Engineer: How does the starting nanobody sit on its target, an ASCH domain-containing protein from Chloroflexus?

Target sequence: MQLSPQLWQQIIAATQSQPTWHERLSRWYHTQSNPTIHLVILREPYLSRILSGQKRIESRFAHDRRPPFGRVAVGDILLLKGAGGPLAGLALATEVISRPLSAGEIHEIRRAYEHDLAIADPDFWSAHATARYVTLVWIDDVWPLPPLPLPRRDRRGWVIVQR

Starting nanobody: QVQLQESGGGLVQAGGSLRLSCKASGITVSNYYMTWYRQAPGKERELVALIFPNGFTITVDSVKGRFTISRDNVQNTVYLEMNNLKPEDTAVYYCNALKSGSEENYWGQGTQVTVSS

Predicted structure:
Amino acid sequence: MQLSPQLWQQIIAATQSQPTWHERLSRWYHTQSNPTIHLVILREPYLSRILSGQKRIESRFAHDRRPPFGRVAVGDILLLKGAGGPLAGLALATEVISRPLSAGEIHEIRRAYEHDLAIADPDFWSAHATARYVTLVWIDDVWPLPPLPLPRRDRRGWVIVQR
Amino acid sequence: QVQLQESGGGLVQAGGSLRLSCKASGITVSNYYMTWYRQAPGKERELVALIFPNGFTITVDSVKGRFTISRDNVQNTVYLEMNNLKPEDTAVYYCNALKSGSEENYWGQGTQVTVSS
């Protein structure tokens, strides 16, 4: 996925009051060599819970090796977008686990991480009971952005972004 | 016709308080990301506070503890309560309403806030 230069300038300008984020995005924009930037699409209340710090881990379960599986590295930048909504935040991936799941392992993930996953959907765990792959991304250094519109056709929940 | 009408700005001494209002017509504010921005002379427009459709609020660090965004769904109005005002809060304050898909992005005309020493 490629974002317009105008949108990038808006995102970078919105970080002027936070020198760490401003320098990080400015360097990425001019070098394009590291880190990877991800567009992470989140339904409510999960976007709000990340922005408040309540949700410290984002999880993605799948039946195949689709992104983000194996595609997220420590130090990668996350663009946080509401499903059917705007881009509203930035975050940093500070730890990543990507691995296949064998039978029963989802219960161990739930036991270990349910609190930091901040799950609100009562059917979440049953909906993923047969998933074969998991990616867990620890989220830190969260910075709210002014809400910025993005294209409405978000068919994927996780997209790797090009300049 | 969608209209956002800001009011409540003015001249106030440092340490004082103001309450800005953004009365909306043509939209229901609880369906929108409602945002207060400000722009000081010679600076870029910046986020001040935001209220999500679900009621979640964000206030930037520079005004946290001093400013509070709120919403009255009956009056279809968004507020910014500004306390302990400082000269660096001097700016034009703008109300914005944003809904998914970028096609509904509305701005008010702005209201001047001037904080004197």
């Amino acid at each position: 996925m490629q974002l317009s230069p105008q949108l990038w300038q808006q995102i970078i300008a919105a970080t002027q009051s936070q020198p760490t984020w401003h320098e990080r995005l400015s360097r990425w924009y001019h070098t394009q060599s590291n880190p990877t930037i991800h567009l992470v699409i989140l339904r409510e209340p999960y976007l709000s819970r990340i922005l408040s710090g309540q949700k410290r881990i984002e999880s993605r379960f799948a039946h195949d090796r689709r992104p983000p599986f194996g595609r997220v590295a420590v130090g990668d930048i996350l663009l946080l977008k509401g499903a059917g909504g705007p881009l509203a935040g930035l975050a940093l991936a500070t730890e990543v686990i990507s691995r296949p799941l064998s039978a029963g392992e989802i219960h161990e993930i739930r036991r270990a991480y349910e609190h930091d996953l901040a799950i609100a959907d009562p059917d979440f765990w049953s909906a993923h009971a047969t998933a074969r792959y998991v990616t867990l991304v620890w989220i830190d250094d969260v910075w709210p952005l002014p809400p910025l519109p993005l294209p409405r056709r978000d068919r994927r929940g996780w997209v790797i972004v090009q300049r | 016709q969608v209209q956002l009408q800001e009011s409540g700005g003015g001249l106030v001494q440092a340490g004082g308080s103001l309450r800005l209002s953004c009365k909306a017509s043509g939209i229901t504010v609880s369906n929108y990301y409602m945002t207060w921005y400000r722009q000081a002379p010679g600076k870029e427009r910046e986020l001040v506070a935001l209220i999500f459709p679900n009621g979640f609020t964000i206030t930037v660090d520079s005004v946290k503890g001093r400013f509070t965004i709120s919403r009255d769904n009956v009056q279809n109005t968004v507020y910014l309560e500004m306390n302990n005002l400082k000269p660096e809060d001097t700016a034009v304050y703008y109300c914005n309403a944003l809904k998914s898909g970028s096609e509904e992005n509305y701005w008010g005309q702005g209201t001047q806030v001037t904080v004197s020493s």

Analyst: The structures and binding outcomes here are all computed predictions, not measurements. Numbering runs sequentially along each chain, without an antibody scheme. The binder's CDR2 meets a target helix through F52 and F56, while N54 hydrogen-bonds to target E44 and S48. Binder Y33, Y37, L47, L50, I58 and L98 cover target P86 and a proline-rich loop spanning P144 to P149. CDR3 also reaches target G84.

Engineer: What does F52Q+S102R do? F52 rests against target E44, L47 and L51, and S102, in CDR3, against P149.

Analyst: This mutant is predicted to bind far more weakly, with no reliable placement. Polar glutamine may suit the leucines poorly, but either replacement could be responsible.

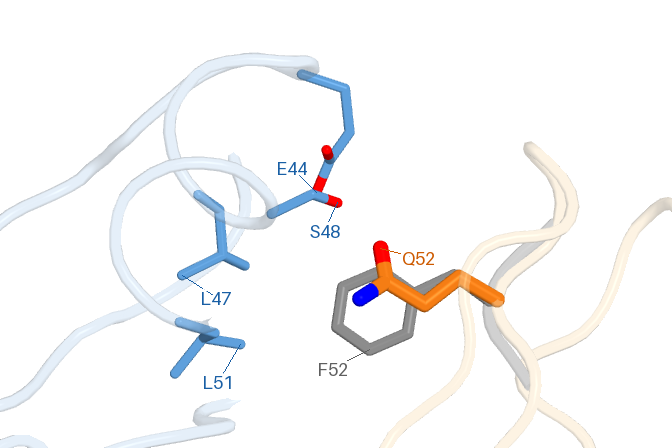
F52Q overlaid near target E44, L47, S48 and L51, with the old side chain gray, the new one orange and target residues blue. Each close-up shows one of several predicted models, with close polar atoms joined by dashes; the description keeps to bonds found in a majority of the models.

Engineer: And L98M+S102F? In CDR3, L98 touches target P86, P147 and P149, and S102 touches P149.

Analyst: Predicted affinity decreases. M98 trades P86 for L148, and F102 finds no lasting partner, so the larger ring seems to offer nothing in return.

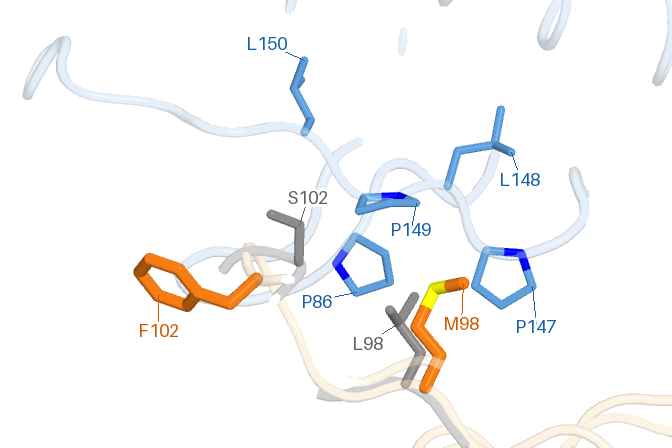
L98M+S102F beside target P86 and P147 through L150.

Engineer: Take L50F+S100W. CDR2's L50 lies against target P147, and S100 hydrogen-bonds to the backbone of G84.

Analyst: The predicted effect is strongly negative, and the binding position becomes uncertain. Either bulky ring might crowd the interface.

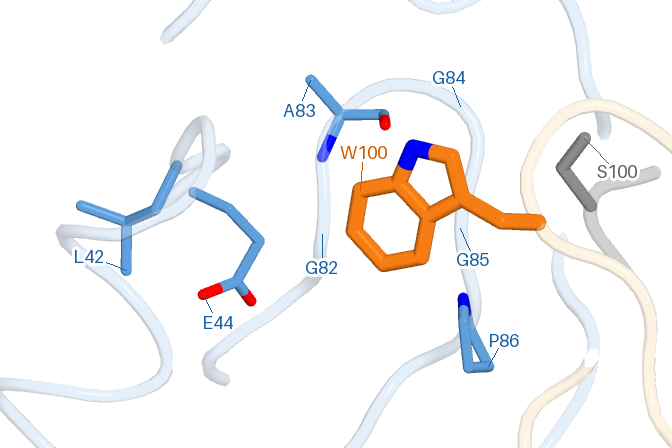
S100W overlaid near target L42, E44 and G82 through P86.

Engineer: What about G101D, where the CDR3 glycine only grazes target L150?

Analyst: It is predicted to bind more tightly and becomes the best design so far. D101 forms a salt bridge with target K81 and rests against G84. An acid plausibly suits this spot, which has basic side chains nearby.

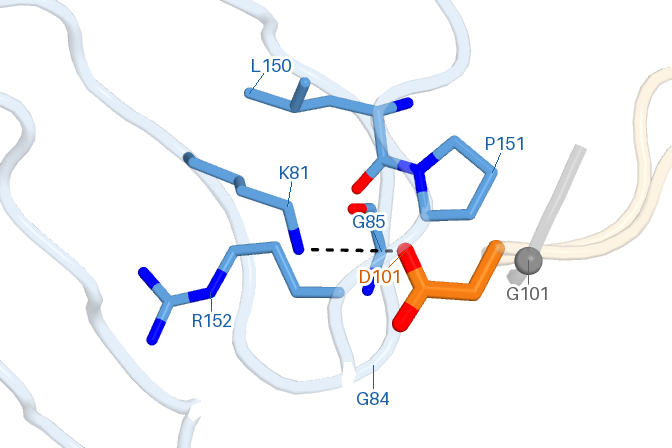
G101D near target K81, G84 and R152.

Engineer: Keeping D101, what happens with K99D? That CDR3 lysine has no consistent target contact.

Analyst: Predicted affinity decreases sharply. D99 merely brushes target G84, so the contacts don't explain the loss.

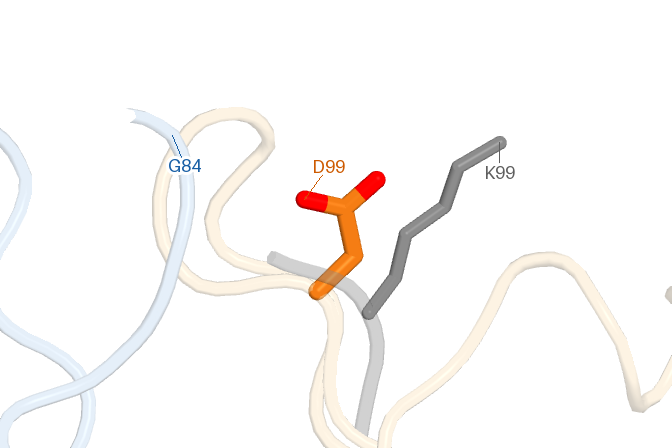
K99D beside target G84.

Engineer: And T28I in CDR1, where threonine has no regular partner on the target?

Analyst: Predicted affinity is essentially unchanged, and T28 stays. Isoleucine doesn't engage the target either. Binder E103 gains contact with P151 while D101 loses its bridge to K81, suggesting that this bridge isn't indispensable.

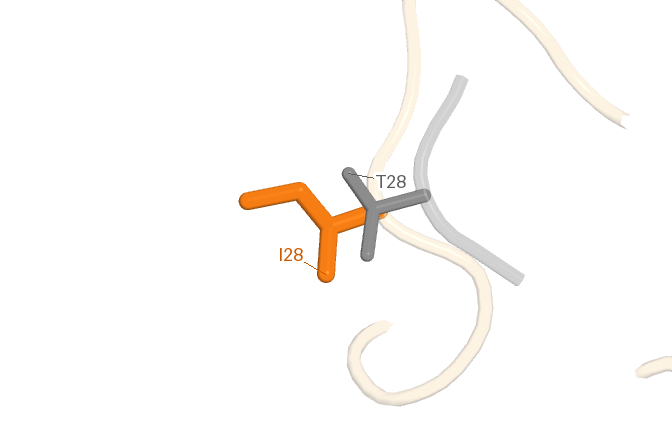
T28I, with no target residue close enough to draw.

Engineer: How about L50V+F52N? In the best design so far, L50 meets target P147, and F52 meets L47 and L51.

Analyst: The mutant is predicted to bind more weakly. V50 keeps P147. N52 leaves the leucines and hydrogen-bonds to E44 and S48, while binder N54 loses those same bonds and D101 its salt bridge. The design may be giving up nonpolar contact just to relocate hydrogen bonds.

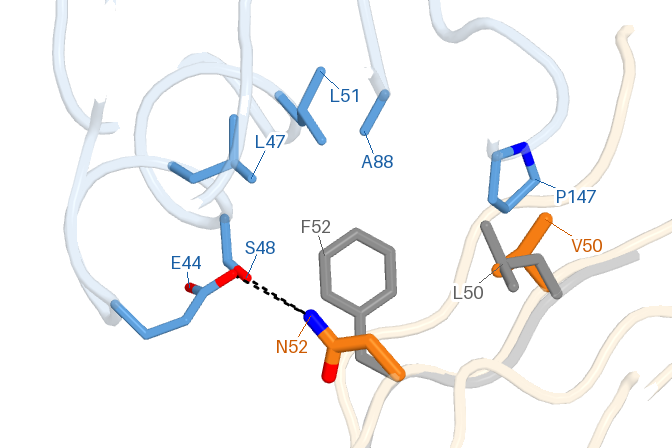
L50V+F52N near target E44, L47, S48, L51 and P147.

Engineer: Then L50M alone, at that same contact with target P147?

Analyst: Its predicted effect is negative. Methionine still touches P147, so the contacts give no clear cause. Leucine's shape may simply fit the proline better.

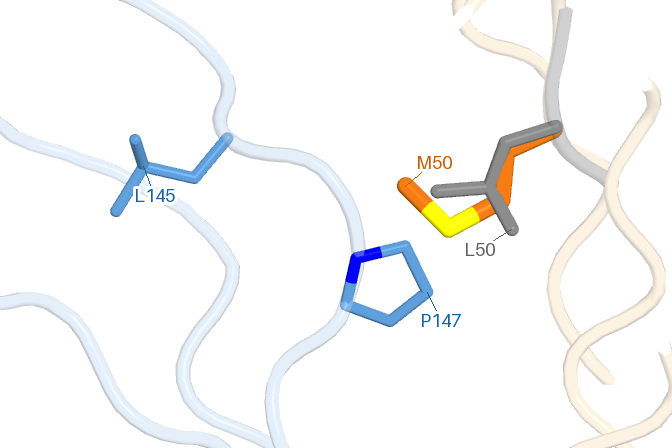
L50M beside target L145 and P147.

Engineer: What does F52Y do to the contact with target L47 and L51?

Analyst: Predicted affinity decreases. Tyrosine only skims E44, L47, L51 and A88, and binder N54 loses its bond to S48. The added hydroxyl probably fits poorly in this largely nonpolar spot.

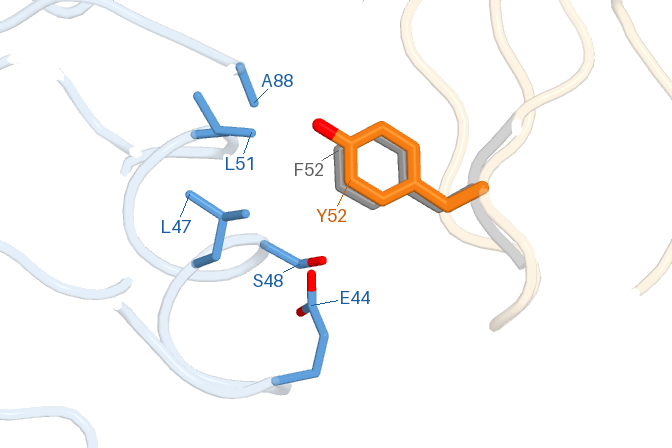
F52Y near target E44, L47, L51 and A88.

Engineer: And F56I? That ring lies along the target helix at S48, L51 and S52.

Analyst: It is predicted to bind much more weakly. Of those partners, isoleucine keeps only S48, and binder N54 loses its hydrogen bond there. A broad ring apparently covers the helix in a way that a shorter, branched chain cannot.

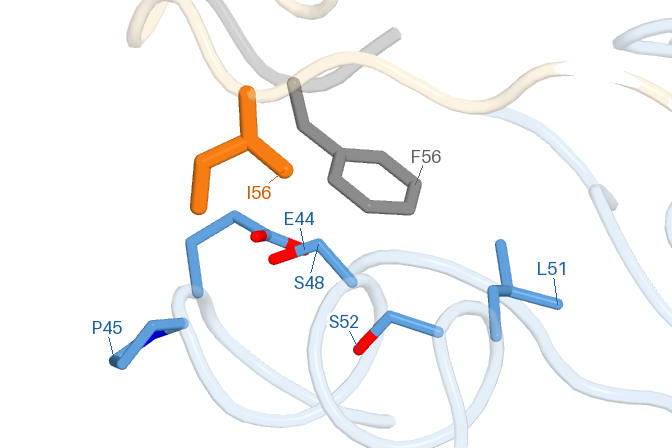
F56I beside target S48, L51 and S52.

Engineer: Consider N54G+S100D. N54 hydrogen-bonds to target E44 and S48, while S100 now lightly touches G84 and G85.

Analyst: The predicted effect is strongly negative. G54 holds E44 through its backbone but lacks the bond to S48, and D100 hardly reaches G84. A new backbone bond between binder D101 and G84 seems insufficient compensation.

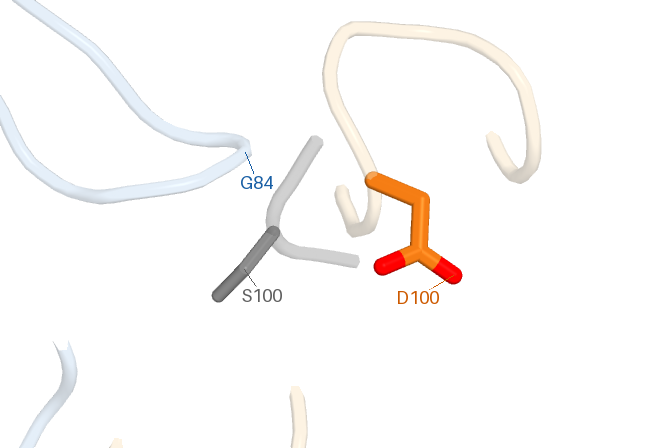
S100D beside target G84, with the earlier binder overlaid on the new pose.

Engineer: What about F52G, removing the side chain that meets target L47 and L51?

Analyst: Predicted affinity decreases steeply, and no dependable pose emerges. Glycine presumably leaves a gap against the leucines.

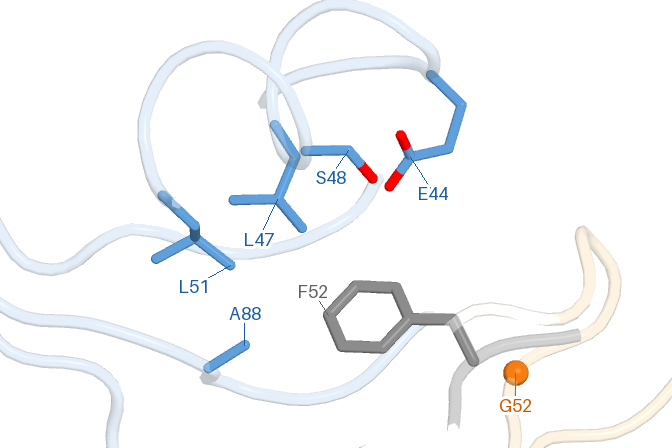
F52G near target E44, L47, L51 and A88.

Engineer: And N54D+S100L, changing the hydrogen-bond partner of target E44 and S48, and the serine skimming G84 and G85?

Analyst: This mutant is predicted to bind far more weakly, without a trustworthy placement. Aspartate could repel E44, or leucine could crowd the glycine loop; the pair can't distinguish these.

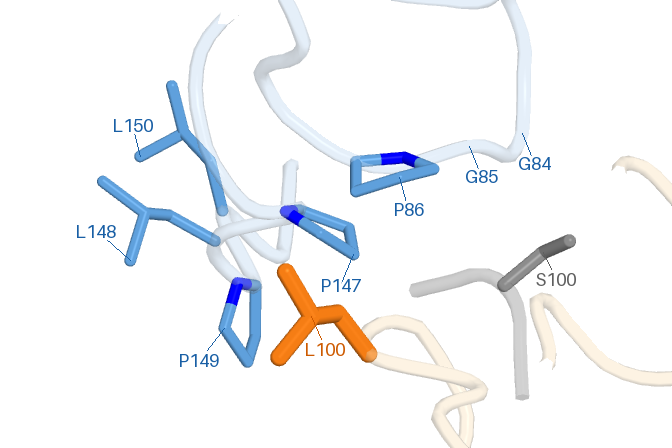
S100L overlaid near target G84 through P86 and P147 through L150.

Engineer: What does D101P do? The aspartate pairs with target K81 and touches G84.

Analyst: The predicted effect is heavily negative, and the pose is unresolved. Proline removes both the charge and the backbone NH, and may bend CDR3 unfavorably.

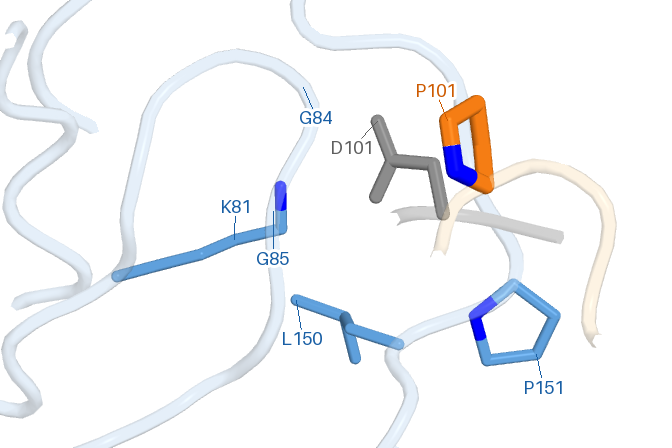
D101P near target K81, G84 and L150.

Engineer: Take F52M+S100D. F52 sits against target L47 and L51, and S100 just reaches G84 and G85.

Analyst: Predicted affinity increases, making this the best design so far. M52 touches E44. D100 takes over the K81 salt bridge, hydrogen-bonds to the L150 backbone, and nestles among G85, P86 and P149 through P151. Binder D101 now bonds backbone to backbone with G84. This closer CDR3 fit may explain the gain, though neither replacement is isolated, and S100D fares badly in the earlier pair with N54G.

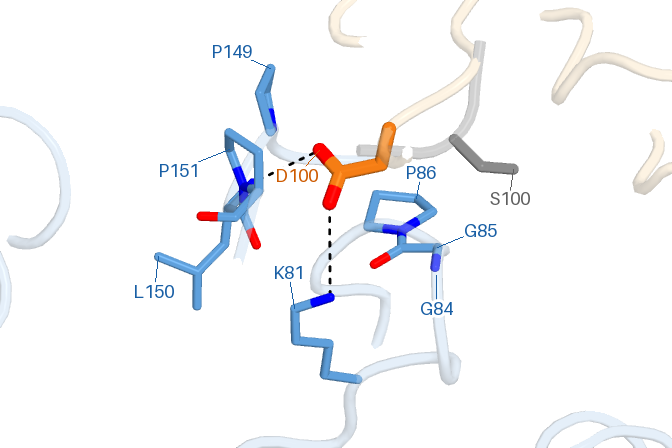
S100D among target K81, G85, P86 and P149 through P151.

Engineer: With M52 and D100 carried forward, how does L50Q+E103W fare? L50 touches target P147, and CDR3's E103 touches P151.

Analyst: It is predicted to bind much more weakly, with no convincing pose. Glutamine puts a polar group against proline, and tryptophan adds bulk while removing an acid. Either could hurt.

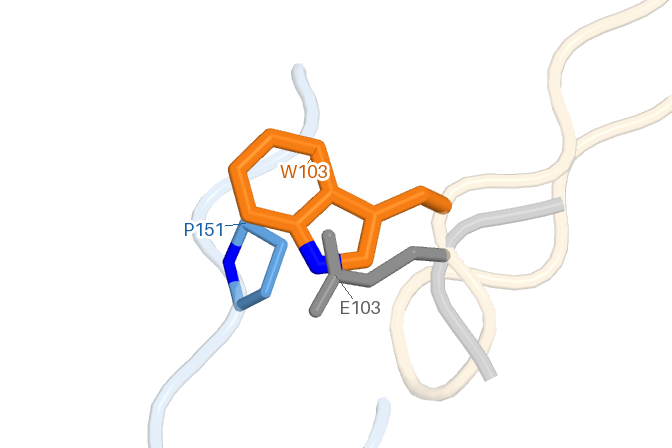
E103W overlaid beside target P151.

Engineer: And N54G+K99D on that same design? N54 bonds to target E44 and S48, while K99 has no persistent contact.

Analyst: The predicted effect is positive, so both are kept. G54 bonds to E44 through its backbone, and D99 only grazes G84. The binder shifts: its Y33 moves from P147 to G84 and G85, its Y37 and L47 leave P146, and its L47 reaches P147. Both replacements appear in earlier losing mutants, so their value seems to depend on the surrounding residues and pose.

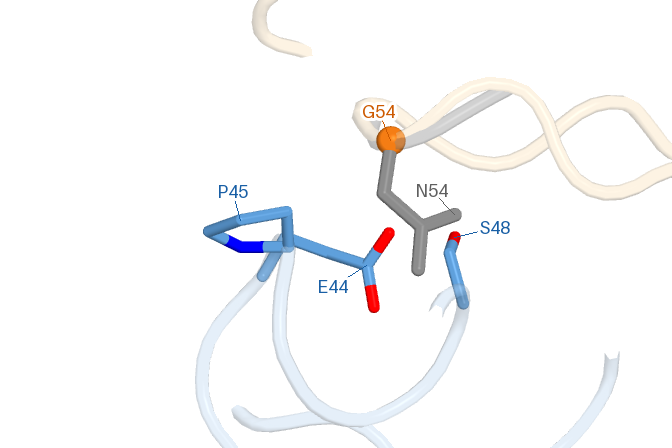
N54G near target E44, P45 and S48, with the earlier binder overlaid on the new pose.

Engineer: Which design is best overall?

Analyst: The one carrying F52M+N54G+K99D+S100D+G101D, predicted to bind far more tightly than the start.

Final nanobody: QVQLQESGGGLVQAGGSLRLSCKASGITVSNYYMTWYRQAPGKERELVALIMPGGFTITVDSVKGRFTISRDNVQNTVYLEMNNLKPEDTAVYYCNALDDDSEENYWGQGTQVTVSS

In its confidently modeled interface, M52 lies against target L47 and L51. D100 and D101 both hydrogen-bond to the G84 backbone, D101 forms a salt bridge with R152, and framework D61 bonds to target S17.

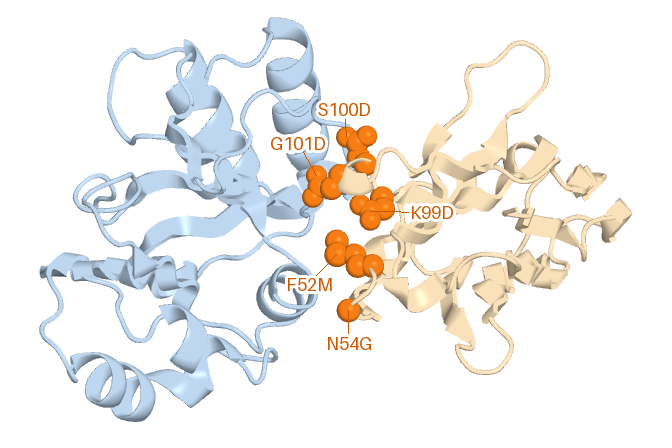
The final complex, with the target pale blue, the binder pale orange and the changed side chains as orange spheres.

Engineer: So what does this target want from a binder?

Analyst: The predictions favor nonpolar cover for its helix and prolines: phenylalanine at binder position 56, methionine or phenylalanine at 52, and leucine at 50. Y33 and I58 stay in contact too, though no mutant probes them. Position 54 offers target E44 a hydrogen bond, which in the final setting comes from a glycine backbone. Near target G84, K81 and R152, the predictions favor aspartate at 101, joined by aspartates at 100 and 99 only in the right combination.

They disfavor glycine or tyrosine at 52, isoleucine at 56, methionine at 50 and proline at 101. Polar amides at 50 or 52 and bulky residues at 100 also look unfavorable, though that evidence comes only from paired replacements.